Substitutions in an antibody against ribonuclease P protein component 1

The target is ribonuclease P protein component 1 from the Asgard group.

Target sequence: MTITPRNLIGHELVGLKAHVCDSRDPTLICRSGKIIGESKEMITLDTDTGNVLLPKSVCVFDITLPDRTVVRVDGEYLQGRPEDRLKKRLSRRW

Starting antibody Fv, numbered sequentially along each chain: VH: EVQLVQSGAEVKKPGASVKVSCKASGYTFTDYAIHWVRQAPGQGLEWIGYIHPGSGFTTYRRKFQGRVTMTADTSTSTVYMELSSLRSEDTAVYYCAREFRRGRRYYYFDYWGQGTLVTVSS VL: DVQVTQSPSSLSASVGDRVTITCRSSQSIDDKGLISNLSWYLHKPGKAPQLLIYEISKRASGVPDRFSGSGSGTDFTLTISSLQPEDFATYYCQQLWGLTYTFGQGTKVEIK

This is the structural model for those sequences.
């Protein structure tokens, strides 16, 4: 399945590159790297200086898709696992 | 006060490269993305891409992928845009612009450089 | 690719006229989760573009209240309630959708 801006919210994020363009925790801003893990509330980012845990709800992410399109996403909408996000969002229309 | 000061006009031959600089002052350089926008003669504004100086993160409009490179030098608070394999269609005024964030969801270009004319001619 | 179309491409008007410029996008601004918004810029020859309106309807600092913006979804409007001599310029709408910035083709406002 091709990842697109529209389906990203319901898609697994592991393997994608991400950049934190904003966060309520200022120490997380500008963190950048490959997403290597995802839980309900957290993203694990593999950065130049080591692994960083990023709370989804406090961050805004620039996420690079496989076709090199970059999408800016409010991390509050990434909470939950992909399958739960897809089910929830389809019933509400995103 | 925020200022973005660009390098001077350039004249290039087809196939060459050009590197335009944009020096920032009056704010924390590493906190804001810098975008590049161009306007060809008789045409509208065209977004090229951006760099975030704090992380080095870049993204480019698909049309420019493979021909544009953006870099930042935090020691001089300067962003560079290099465009290679120039064609006559690349003749334009090139602007740098700072991306400002209001809240989590509103992003716009609040300050712009004065523009740099790049002319590509035989 | 996002398509952004302005109407009209150009117009002639007199000082004091009410001017309305429309902007239509192929992508709705209403996608939740994705960062998406619409802005308006003014551009005069030999000068840098200048932000007028952000967040559809909010005036940037120093922009006179004769400028107003409105709209939703795919359809947006910039209105100048009483055109002044300094308002003769080219106006651009710009949509951010995802992280793609797309300018409309511009609307040139000329003196009659």
């Amino acid at each position: 399945m091709t990842i697109t801006p529209r389906n990203l919210i319901g898609h697994e994020l592991v393997g994608l590159k991400a950049h934190v363009c904003d966060s309520r925790d200022p120490t997380l801003i500008c963190r950048s790297g490959k997403i290597i893990g995802e839980s309900k509330e957290m993203i694990t980012l593999d950065t130049d200086t080591g692994n960083v845990l990023l709370p989804k709800s406090v961050c805004v992410f620039d996420i690079t898709l496989p076709d090199r399109t970059v999408v800016r996403v409010d991390g509050e909408y990434l909470q939950g696992r992909p399958e739960d996000r897809l089910k929830k969002r389809l019933s509400r229309r995103w | 006060e925020v200022q973005l000061v660009q390098s001077g006009a350039e004249v290039k031959k087809p196939g060459a490269s050009v590197k335009v600089s944009c020096k920032a002052s009056g704010y924390t350089f590493t906190d804001y993305a810098i975008h590049w926008v161009r306007q060809a003669p008789g045409q509208g504004l065209e977004w090229i891409g951006y760099i975030h100086p704090g992380s080095g993160f870049t993204t480019y409009r698909r049309k420019f992928q493979g021909r544009v490179t953006m870099t930042a030098d935090t020691s001089t608070s300067t962003v560079y845009m290099e465009l290679s394999s120039l064609r006559s269609e690349d003749t334009a005024v090139y602007y740098c612009a700072r991306e400002f964030r209001r809240g989590r969801r509103y992003y716009y270009f609040d300050y712009w450089g004065q523009g740099t004319l790049v002319t590509v001619s035989s | 690719d996002v398509q952004v179309t302005q109407s009209p491409s150009s117009l002639s008007a007199s000082v004091g006229d009410r001017v309305t410029i429309t902007c239509r996008s192929s992508q709705s601004i209403d996608d939740k989760g994705l960062i998406s918004n619409l802005s308006w810029y003014l551009h005069k020859p030999g000068k840098a573009p200048q932000l007028l309106i952000y967040e559809i309807s909010k005036r940037a600092s120093g922009v006179p209240d004769r400028f107003s913006g409105s709209g939703s979804g795919t359809d947006f409007t910039l209105t100048i309630s009483s055109l002044q001599p300094e308002d003769f310029a080219t106006y651009y709408c710009q949509q951010l959708w995802g992280l793609t910035y797309t300018f409309g083709q511009g609307t040139k406002v000329e003196i009659k």

All structures and changes in binding described here are predictions, not measurements.

Imagine a mutant with lysine in place of VH Tyr50, asparagine in place of VH Phe57 and serine in place of VL Lys32. How does its affinity compare with the baseline, the best design so far, here the starting antibody? It is predicted to be far lower. In the baseline, Tyr50 hydrogen-bonds to target Asp62, Phe57 rests on target His19, Asp62 and Val70, and Lys32 lies against target Tyr77 and Trp94. The mutant cannot be placed reliably, so its contacts offer no explanation.

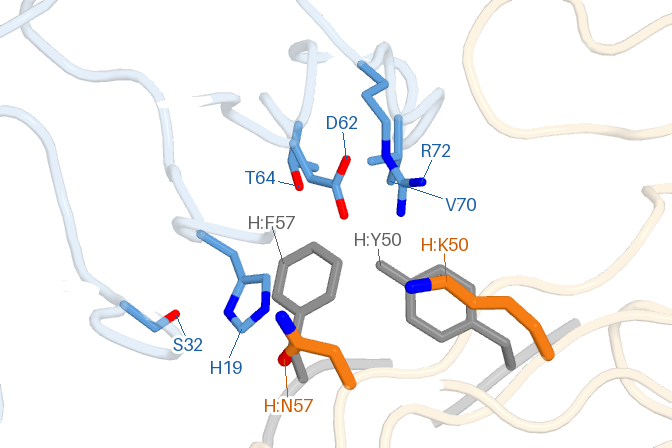
Asparagine in place of VH Phe57 and lysine in place of VH Tyr50 near target His19, Asp62 and Val70, with old side chains gray, new ones orange and target residues blue. Here and below, any dashes link polar atoms that lie close in one sampled model; the text counts only contacts that most of the models share.

Would a mutant with phenylalanine in place of VL Asp31, glycine in place of VL Trp97 and proline in place of VL Gly98 bind more weakly or more strongly? Probably neither; predicted binding is roughly equal, and the baseline stays. Phe31 trades a salt bridge with target Arg6 for packing. Trp97's contacts with target Pro5 and Arg6 disappear, as do some nearby hydrogen bonds, but the new proline meets target Pro5, which may partly compensate.

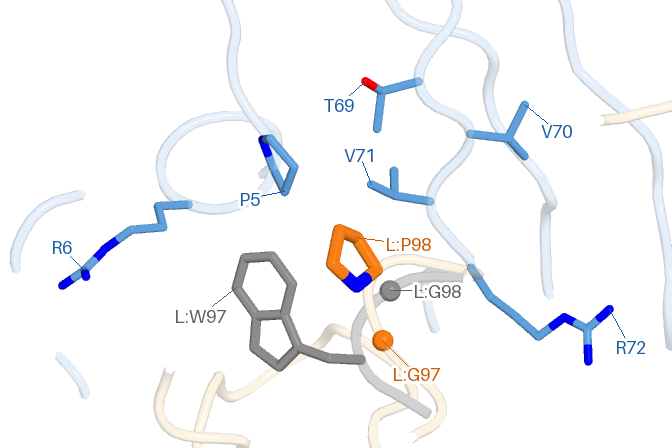
Proline in place of VL Gly98 and glycine in place of VL Trp97, near target Pro5 and Arg6.

Is valine in place of VL Leu34 expected to increase affinity? No change is expected, so leucine stays. The shorter side chain keeps target Val71 but loses target Pro5, while VL Ile35 gains contact with target Val73, perhaps an even trade.

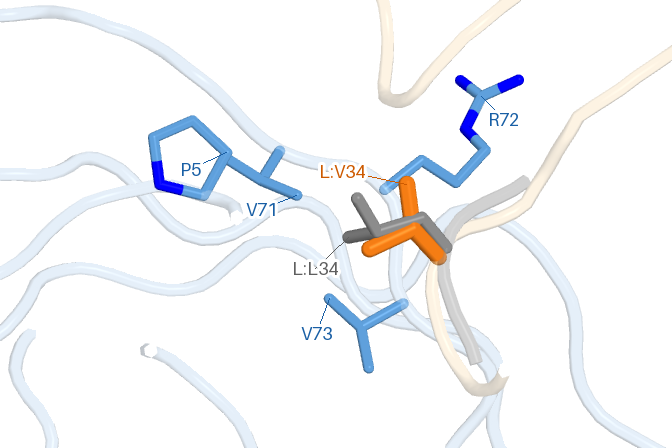
Valine in place of VL Leu34, near target Pro5 and Val71.

How would isoleucine in place of VH Phe57, histidine in place of VH Arg101 and lysine in place of VL Gly33 change the interaction? They are predicted to weaken it. The baseline has Phe57 against target His19, Arg101 salt-bridged to target Asp22, and Gly33 hydrogen-bonded, backbone to backbone, with target Asp74. Mostly uncharged histidine may suit Asp22 poorly, but without a trustworthy model of the mutant complex the cause remains open.

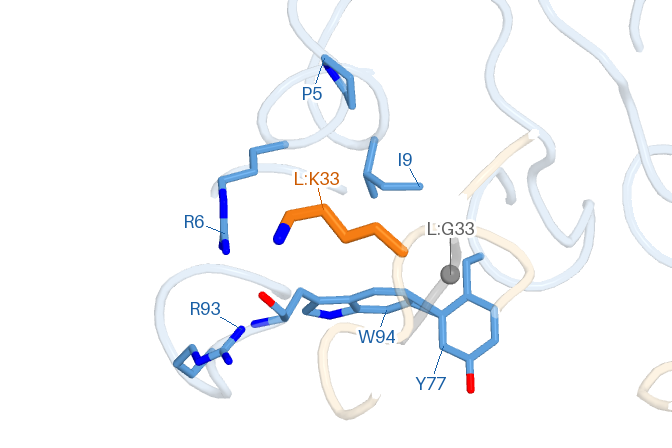
Lysine in place of VL Gly33, overlaid on the baseline pose near target Ile9, Tyr77 and Trp94.

Suppose the only difference is lysine in place of VH Arg101. How does affinity compare? It is predicted to be comparable, and arginine stays. Lysine preserves the packing and salt bridge with target Asp22 and adds a hydrogen bond to the backbone of target Cys21. Either positive side chain appears to serve.

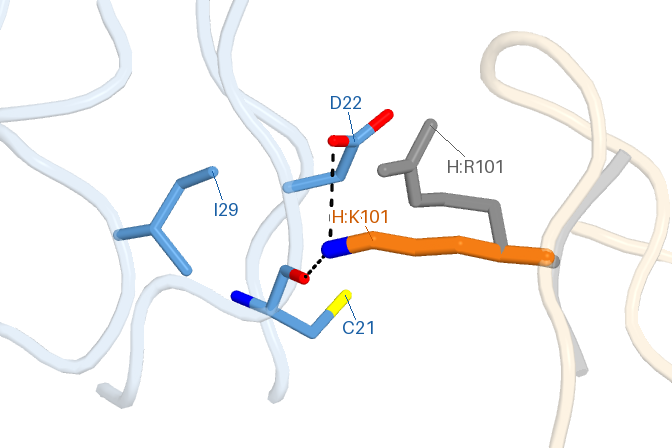
Lysine in place of VH Arg101, near target Cys21 and Asp22.

Would methionine in place of VH Phe57 make binding weaker or stronger? Neither, by prediction, so phenylalanine remains. Methionine loses target Asp62 but still covers target His19 and Val70, suggesting that a flexible hydrophobic chain can stand in for the ring.

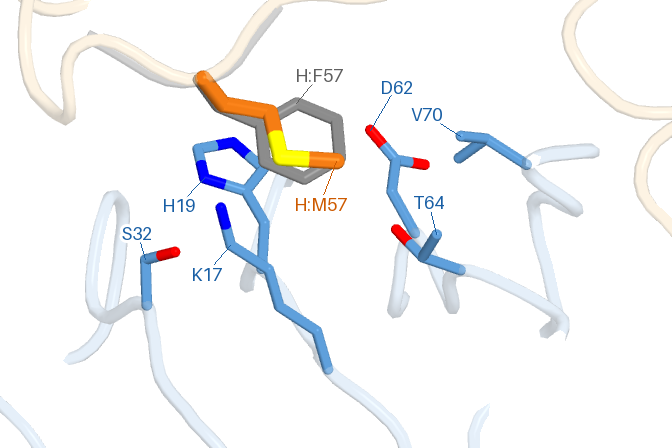
Methionine in place of VH Phe57, near target His19, Asp62 and Val70.

Is leucine in place of VH His52 expected to raise affinity? No, a decrease is expected. The baseline histidine lies against target His19, where a flat ring may fit better than a branched chain. That reading is tentative, because the mutant's position on the target is uncertain.

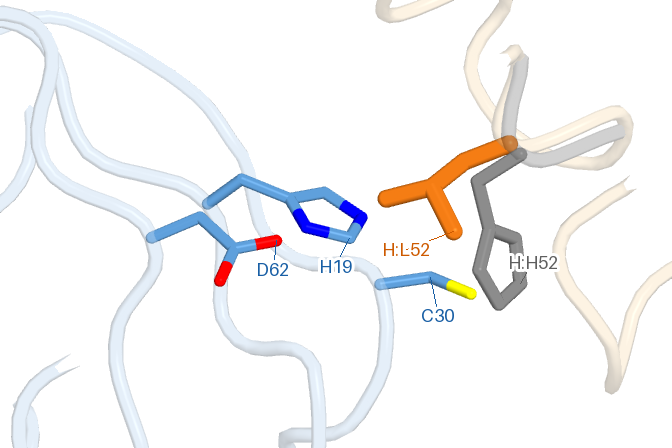
Leucine in place of VH His52, overlaid on the baseline pose near target His19 and Cys30.

How would phenylalanine in place of VL Gly33 change the interaction? It is predicted to strengthen it greatly, and this mutant becomes the baseline. The backbone hydrogen bond to target Asp74 survives, and where glycine has no side chain, the ring nestles among target Leu8, Ile9, Val73, Tyr77 and Leu78. Burying this hydrophobic patch probably drives the gain. Nearby, VL Asp31 picks up a salt bridge with target Arg89.

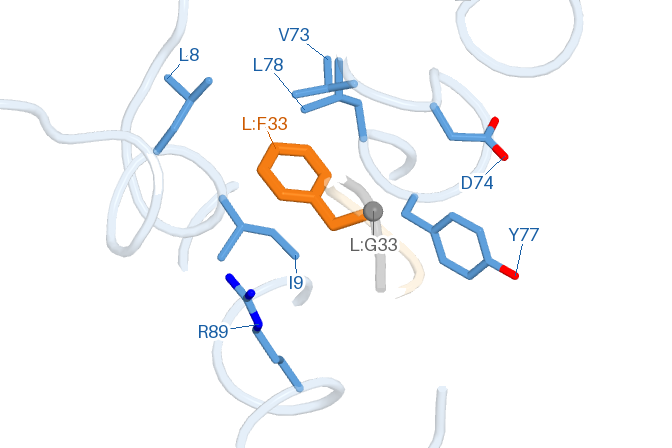
Phenylalanine in place of VL Gly33, near target Leu8, Ile9, Val73, Tyr77 and Leu78.

Picture this baseline with asparagine in place of VH Tyr50 and serine in place of VL Lys32. How does its affinity compare? Computed affinity is roughly unchanged, and neither substitution is kept. Asn50 lacks tyrosine's hydrogen bond to target Asp62, while Ser32 retains target Tyr77 but loses target Trp94. The lost contacts seem dispensable here.

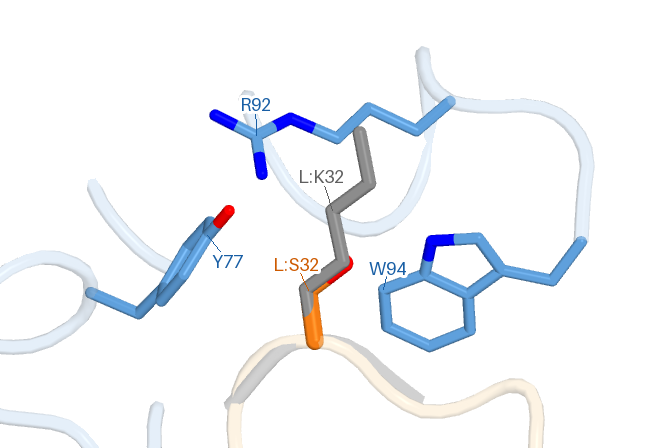
Serine in place of VL Lys32, near target Tyr77 and Trp94.

Would a mutant with asparagine in place of VH His52, leucine in place of VL Ile35 and phenylalanine in place of VL Leu99 bind more weakly or more strongly? Much more weakly, the prediction says. In the baseline, His52 touches target His19 and Cys30, while Ile35 and Leu99 line the target strand from Val70 to Asp74. Reshaping these side chains could spoil the fit, but no dependable arrangement emerges to show how.

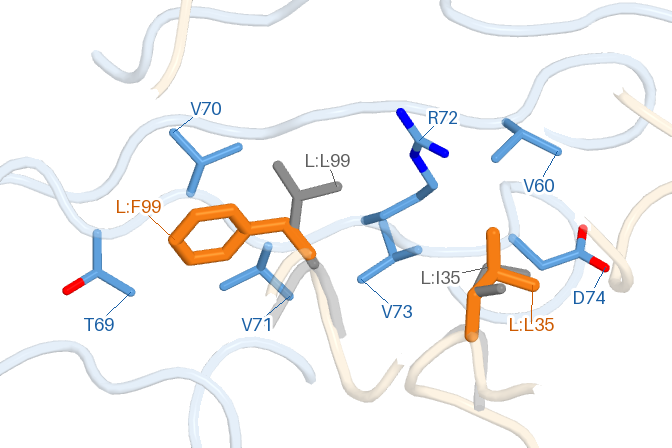
Leucine in place of VL Ile35 and phenylalanine in place of VL Leu99, near target Val60, Val70 and Arg72.

Are glycine in place of VL Lys32 and isoleucine in place of VL Phe33 expected to increase affinity? No, a large decrease is expected. Ile33 keeps the backbone hydrogen bond but falls short of target Leu8 and Leu78. Gly32 loses target Trp94 and only grazes target Tyr77. Since serine seems tolerated at VL 32, the missing ring is a plausible cause, though glycine could also loosen the loop.

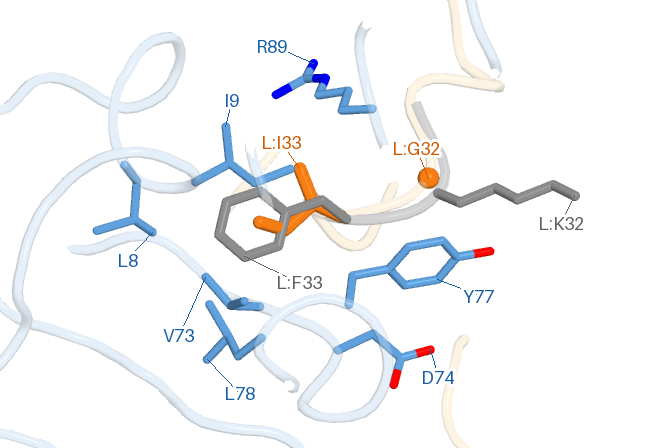
Isoleucine in place of VL Phe33 and glycine in place of VL Lys32, near target Leu8, Tyr77 and Leu78.

How would serine in place of VH Arg105 affect the interaction? It is predicted to weaken it sharply. Arginine forms a salt bridge with target Asp74, whereas short, neutral serine makes no lasting contact. With nothing else substituted, that charge pair looks important.

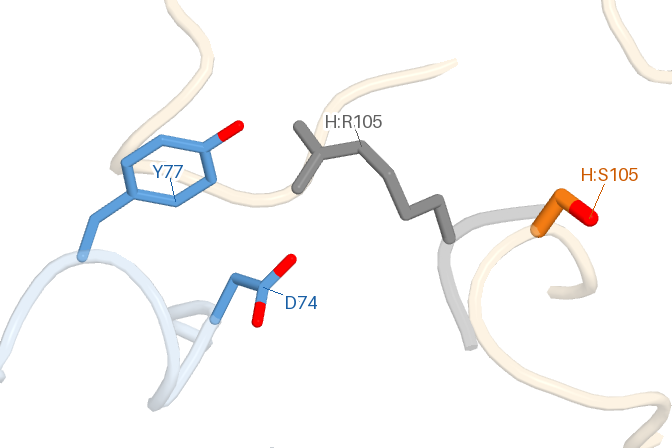
Serine in place of VH Arg105, near target Asp74 and Tyr77.

Imagine tyrosine in place of VH His52 together with alanine in place of VL Leu99. How does affinity compare? It is predicted to be higher, and both enter the baseline. Tyr52 keeps histidine's contacts with target His19 and Cys30, and also touches target Cys21 and hydrogen-bonds to its backbone. Ala99 stays against target Val70 and Val71 but gives up target Arg72. The larger ring may explain the gain, although neither substitution is tested alone.

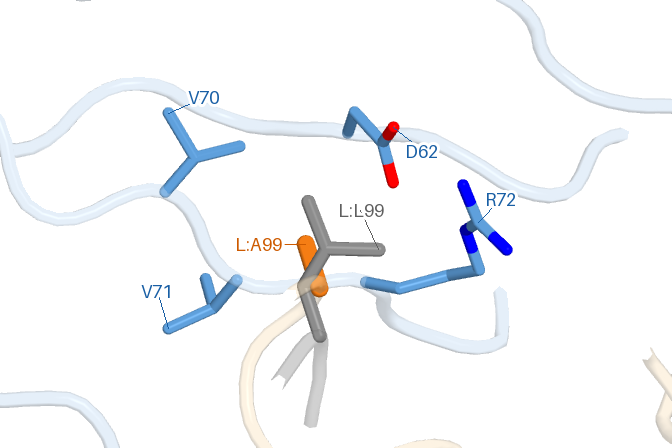
Alanine in place of VL Leu99, near target Val70, Val71 and Arg72.

Would phenylalanine in place of VL Asp31 and tryptophan in place of VL Tyr101 weaken binding or strengthen it? Probably neither; modelled binding is about equal, and the baseline stands. Phe31 exchanges salt bridges with target Arg6 and Arg89 for packing against Arg6. Either ring at VL 101 merely brushes target Arg72.

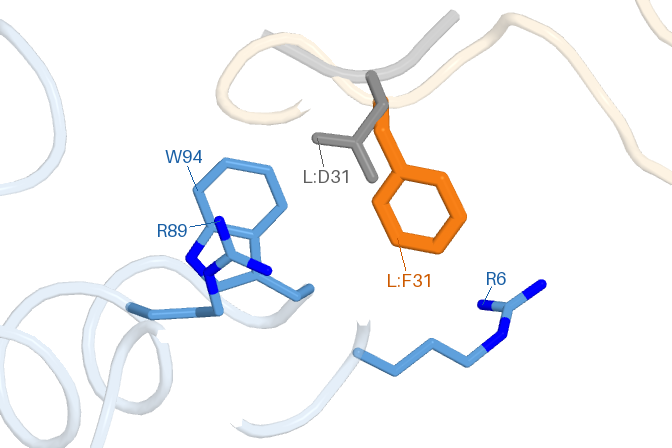
Phenylalanine in place of VL Asp31, near target Arg6 and Arg89.

Is aspartate in place of VH Ser55 expected to improve affinity? No change is expected, so serine stays. Both hydrogen-bond to target His19, and aspartate adds a hydrogen bond to target Ser32 and contact with target Cys30. The cost of stripping water from its charge may cancel those additions.

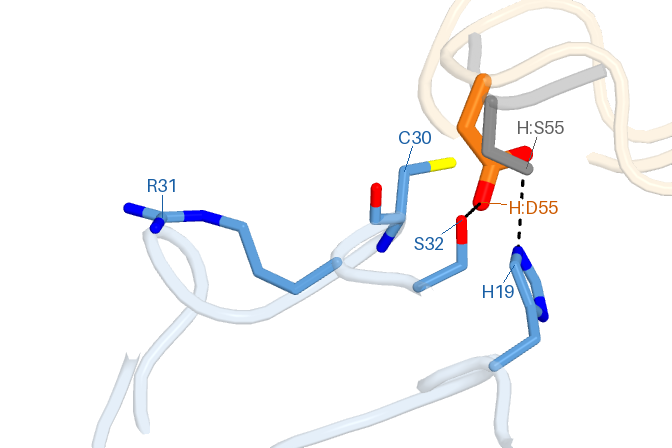
Aspartate in place of VH Ser55, near target His19, Cys30 and Ser32.

How would methionine in place of VH Phe100, glycine in place of VL Asn37 and glutamine in place of VL Thr100 change the interaction? They are predicted to strengthen it, and all three join the baseline. None of these positions holds the target steadily before or after, though Gln100 skims target Val70. The effect may come through loop shape: VH Arg104 gains a backbone hydrogen bond to target Asp22 and settles against target Asp22 and Ser23. Other contacts are lost, however, and no single substitution can be credited.

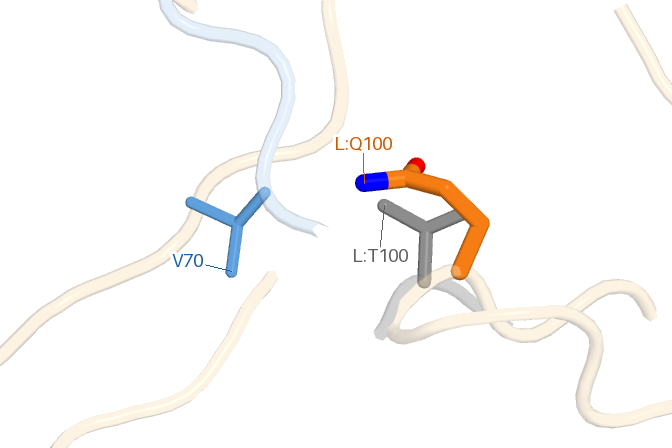
Glutamine in place of VL Thr100, near target Val70.

Consider a mutant with tyrosine in place of VL Lys32 and isoleucine in place of VL Tyr101. How does its affinity compare? It is predicted to be far lower. Tyr32 keeps target Tyr77 but swaps target Trp94 for target Arg89 and Arg92. Ile101 cannot make the hydrogen bond that Tyr101 now offers target Arg72, and VH Arg104 loses its bond to target Asp22. Either substitution, or both, could be responsible.

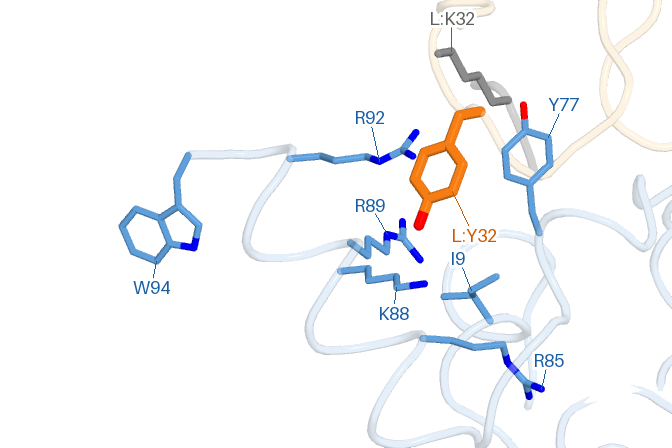
Tyrosine in place of VL Lys32, near target Tyr77, Arg89, Arg92 and Trp94.

Would phenylalanine in place of VL Asp31, on its own, make binding weaker or stronger? Predicted binding is roughly equal, so aspartate remains. The salt bridge with target Arg89 disappears and the ring finds no steady partner, suggesting that this bridge contributes little.

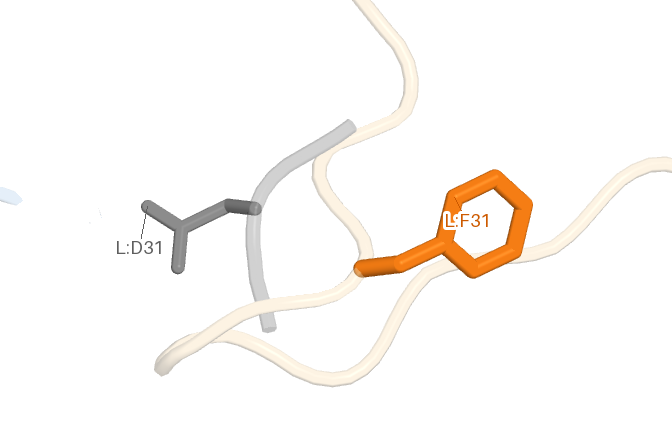
Phenylalanine in place of VL Asp31, with the baseline overlaid on the mutant's pose and no target residue close enough to draw.

The best design overall carries VH Tyr52 and Met100 with VL Phe33, Gly37, Ala99 and Gln100. It has a confidently modelled interface and is predicted to bind far better than the starting antibody.

Its sequence: VH: EVQLVQSGAEVKKPGASVKVSCKASGYTFTDYAIHWVRQAPGQGLEWIGYIYPGSGFTTYRRKFQGRVTMTADTSTSTVYMELSSLRSEDTAVYYCAREMRRGRRYYYFDYWGQGTLVTVSS VL: DVQVTQSPSSLSASVGDRVTITCRSSQSIDDKFLISGLSWYLHKPGKAPQLLIYEISKRASGVPDRFSGSGSGTDFTLTISSLQPEDFATYYCQQLWGAQYTFGQGTKVEIK

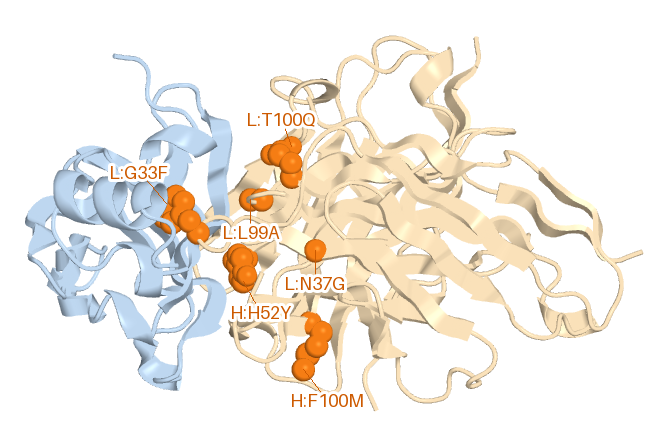
The whole final complex, with the target pale blue, the antibody pale orange and side chains that differ from the start as orange spheres.

The predictions most clearly favor phenylalanine at VL 33, covering the hydrophobic patch around target Leu8, Ile9 and Leu78, and arginine at VH 105, paired with target Asp74. They also favor a ring at VH 52 against target His19, with tyrosine doing best in combination with a small alanine at VL 99. Arginine or lysine serves at VH 101 opposite target Asp22, and phenylalanine or methionine at VH 57. VH Met100, VL Gly37 and VL Gln100 are favored as a set, apparently for indirect reasons.

The favored design also holds a target strand through backbone hydrogen bonds from VL Phe33 and Ile35, and surrounds target Arg72 with VH Glu99, Tyr50 and Tyr107 and VL Tyr101. Extra contacts at VH 55 and salt bridges from VL 31 bring little predicted benefit. The predictions argue against serine at VH 105 and leucine at VH 52. Less certainly, since these come only in combinations, they discourage losing the ring at VL 33 or VL 101, placing asparagine or isoleucine at VH 57, and reshaping VL 35 while enlarging VL 99.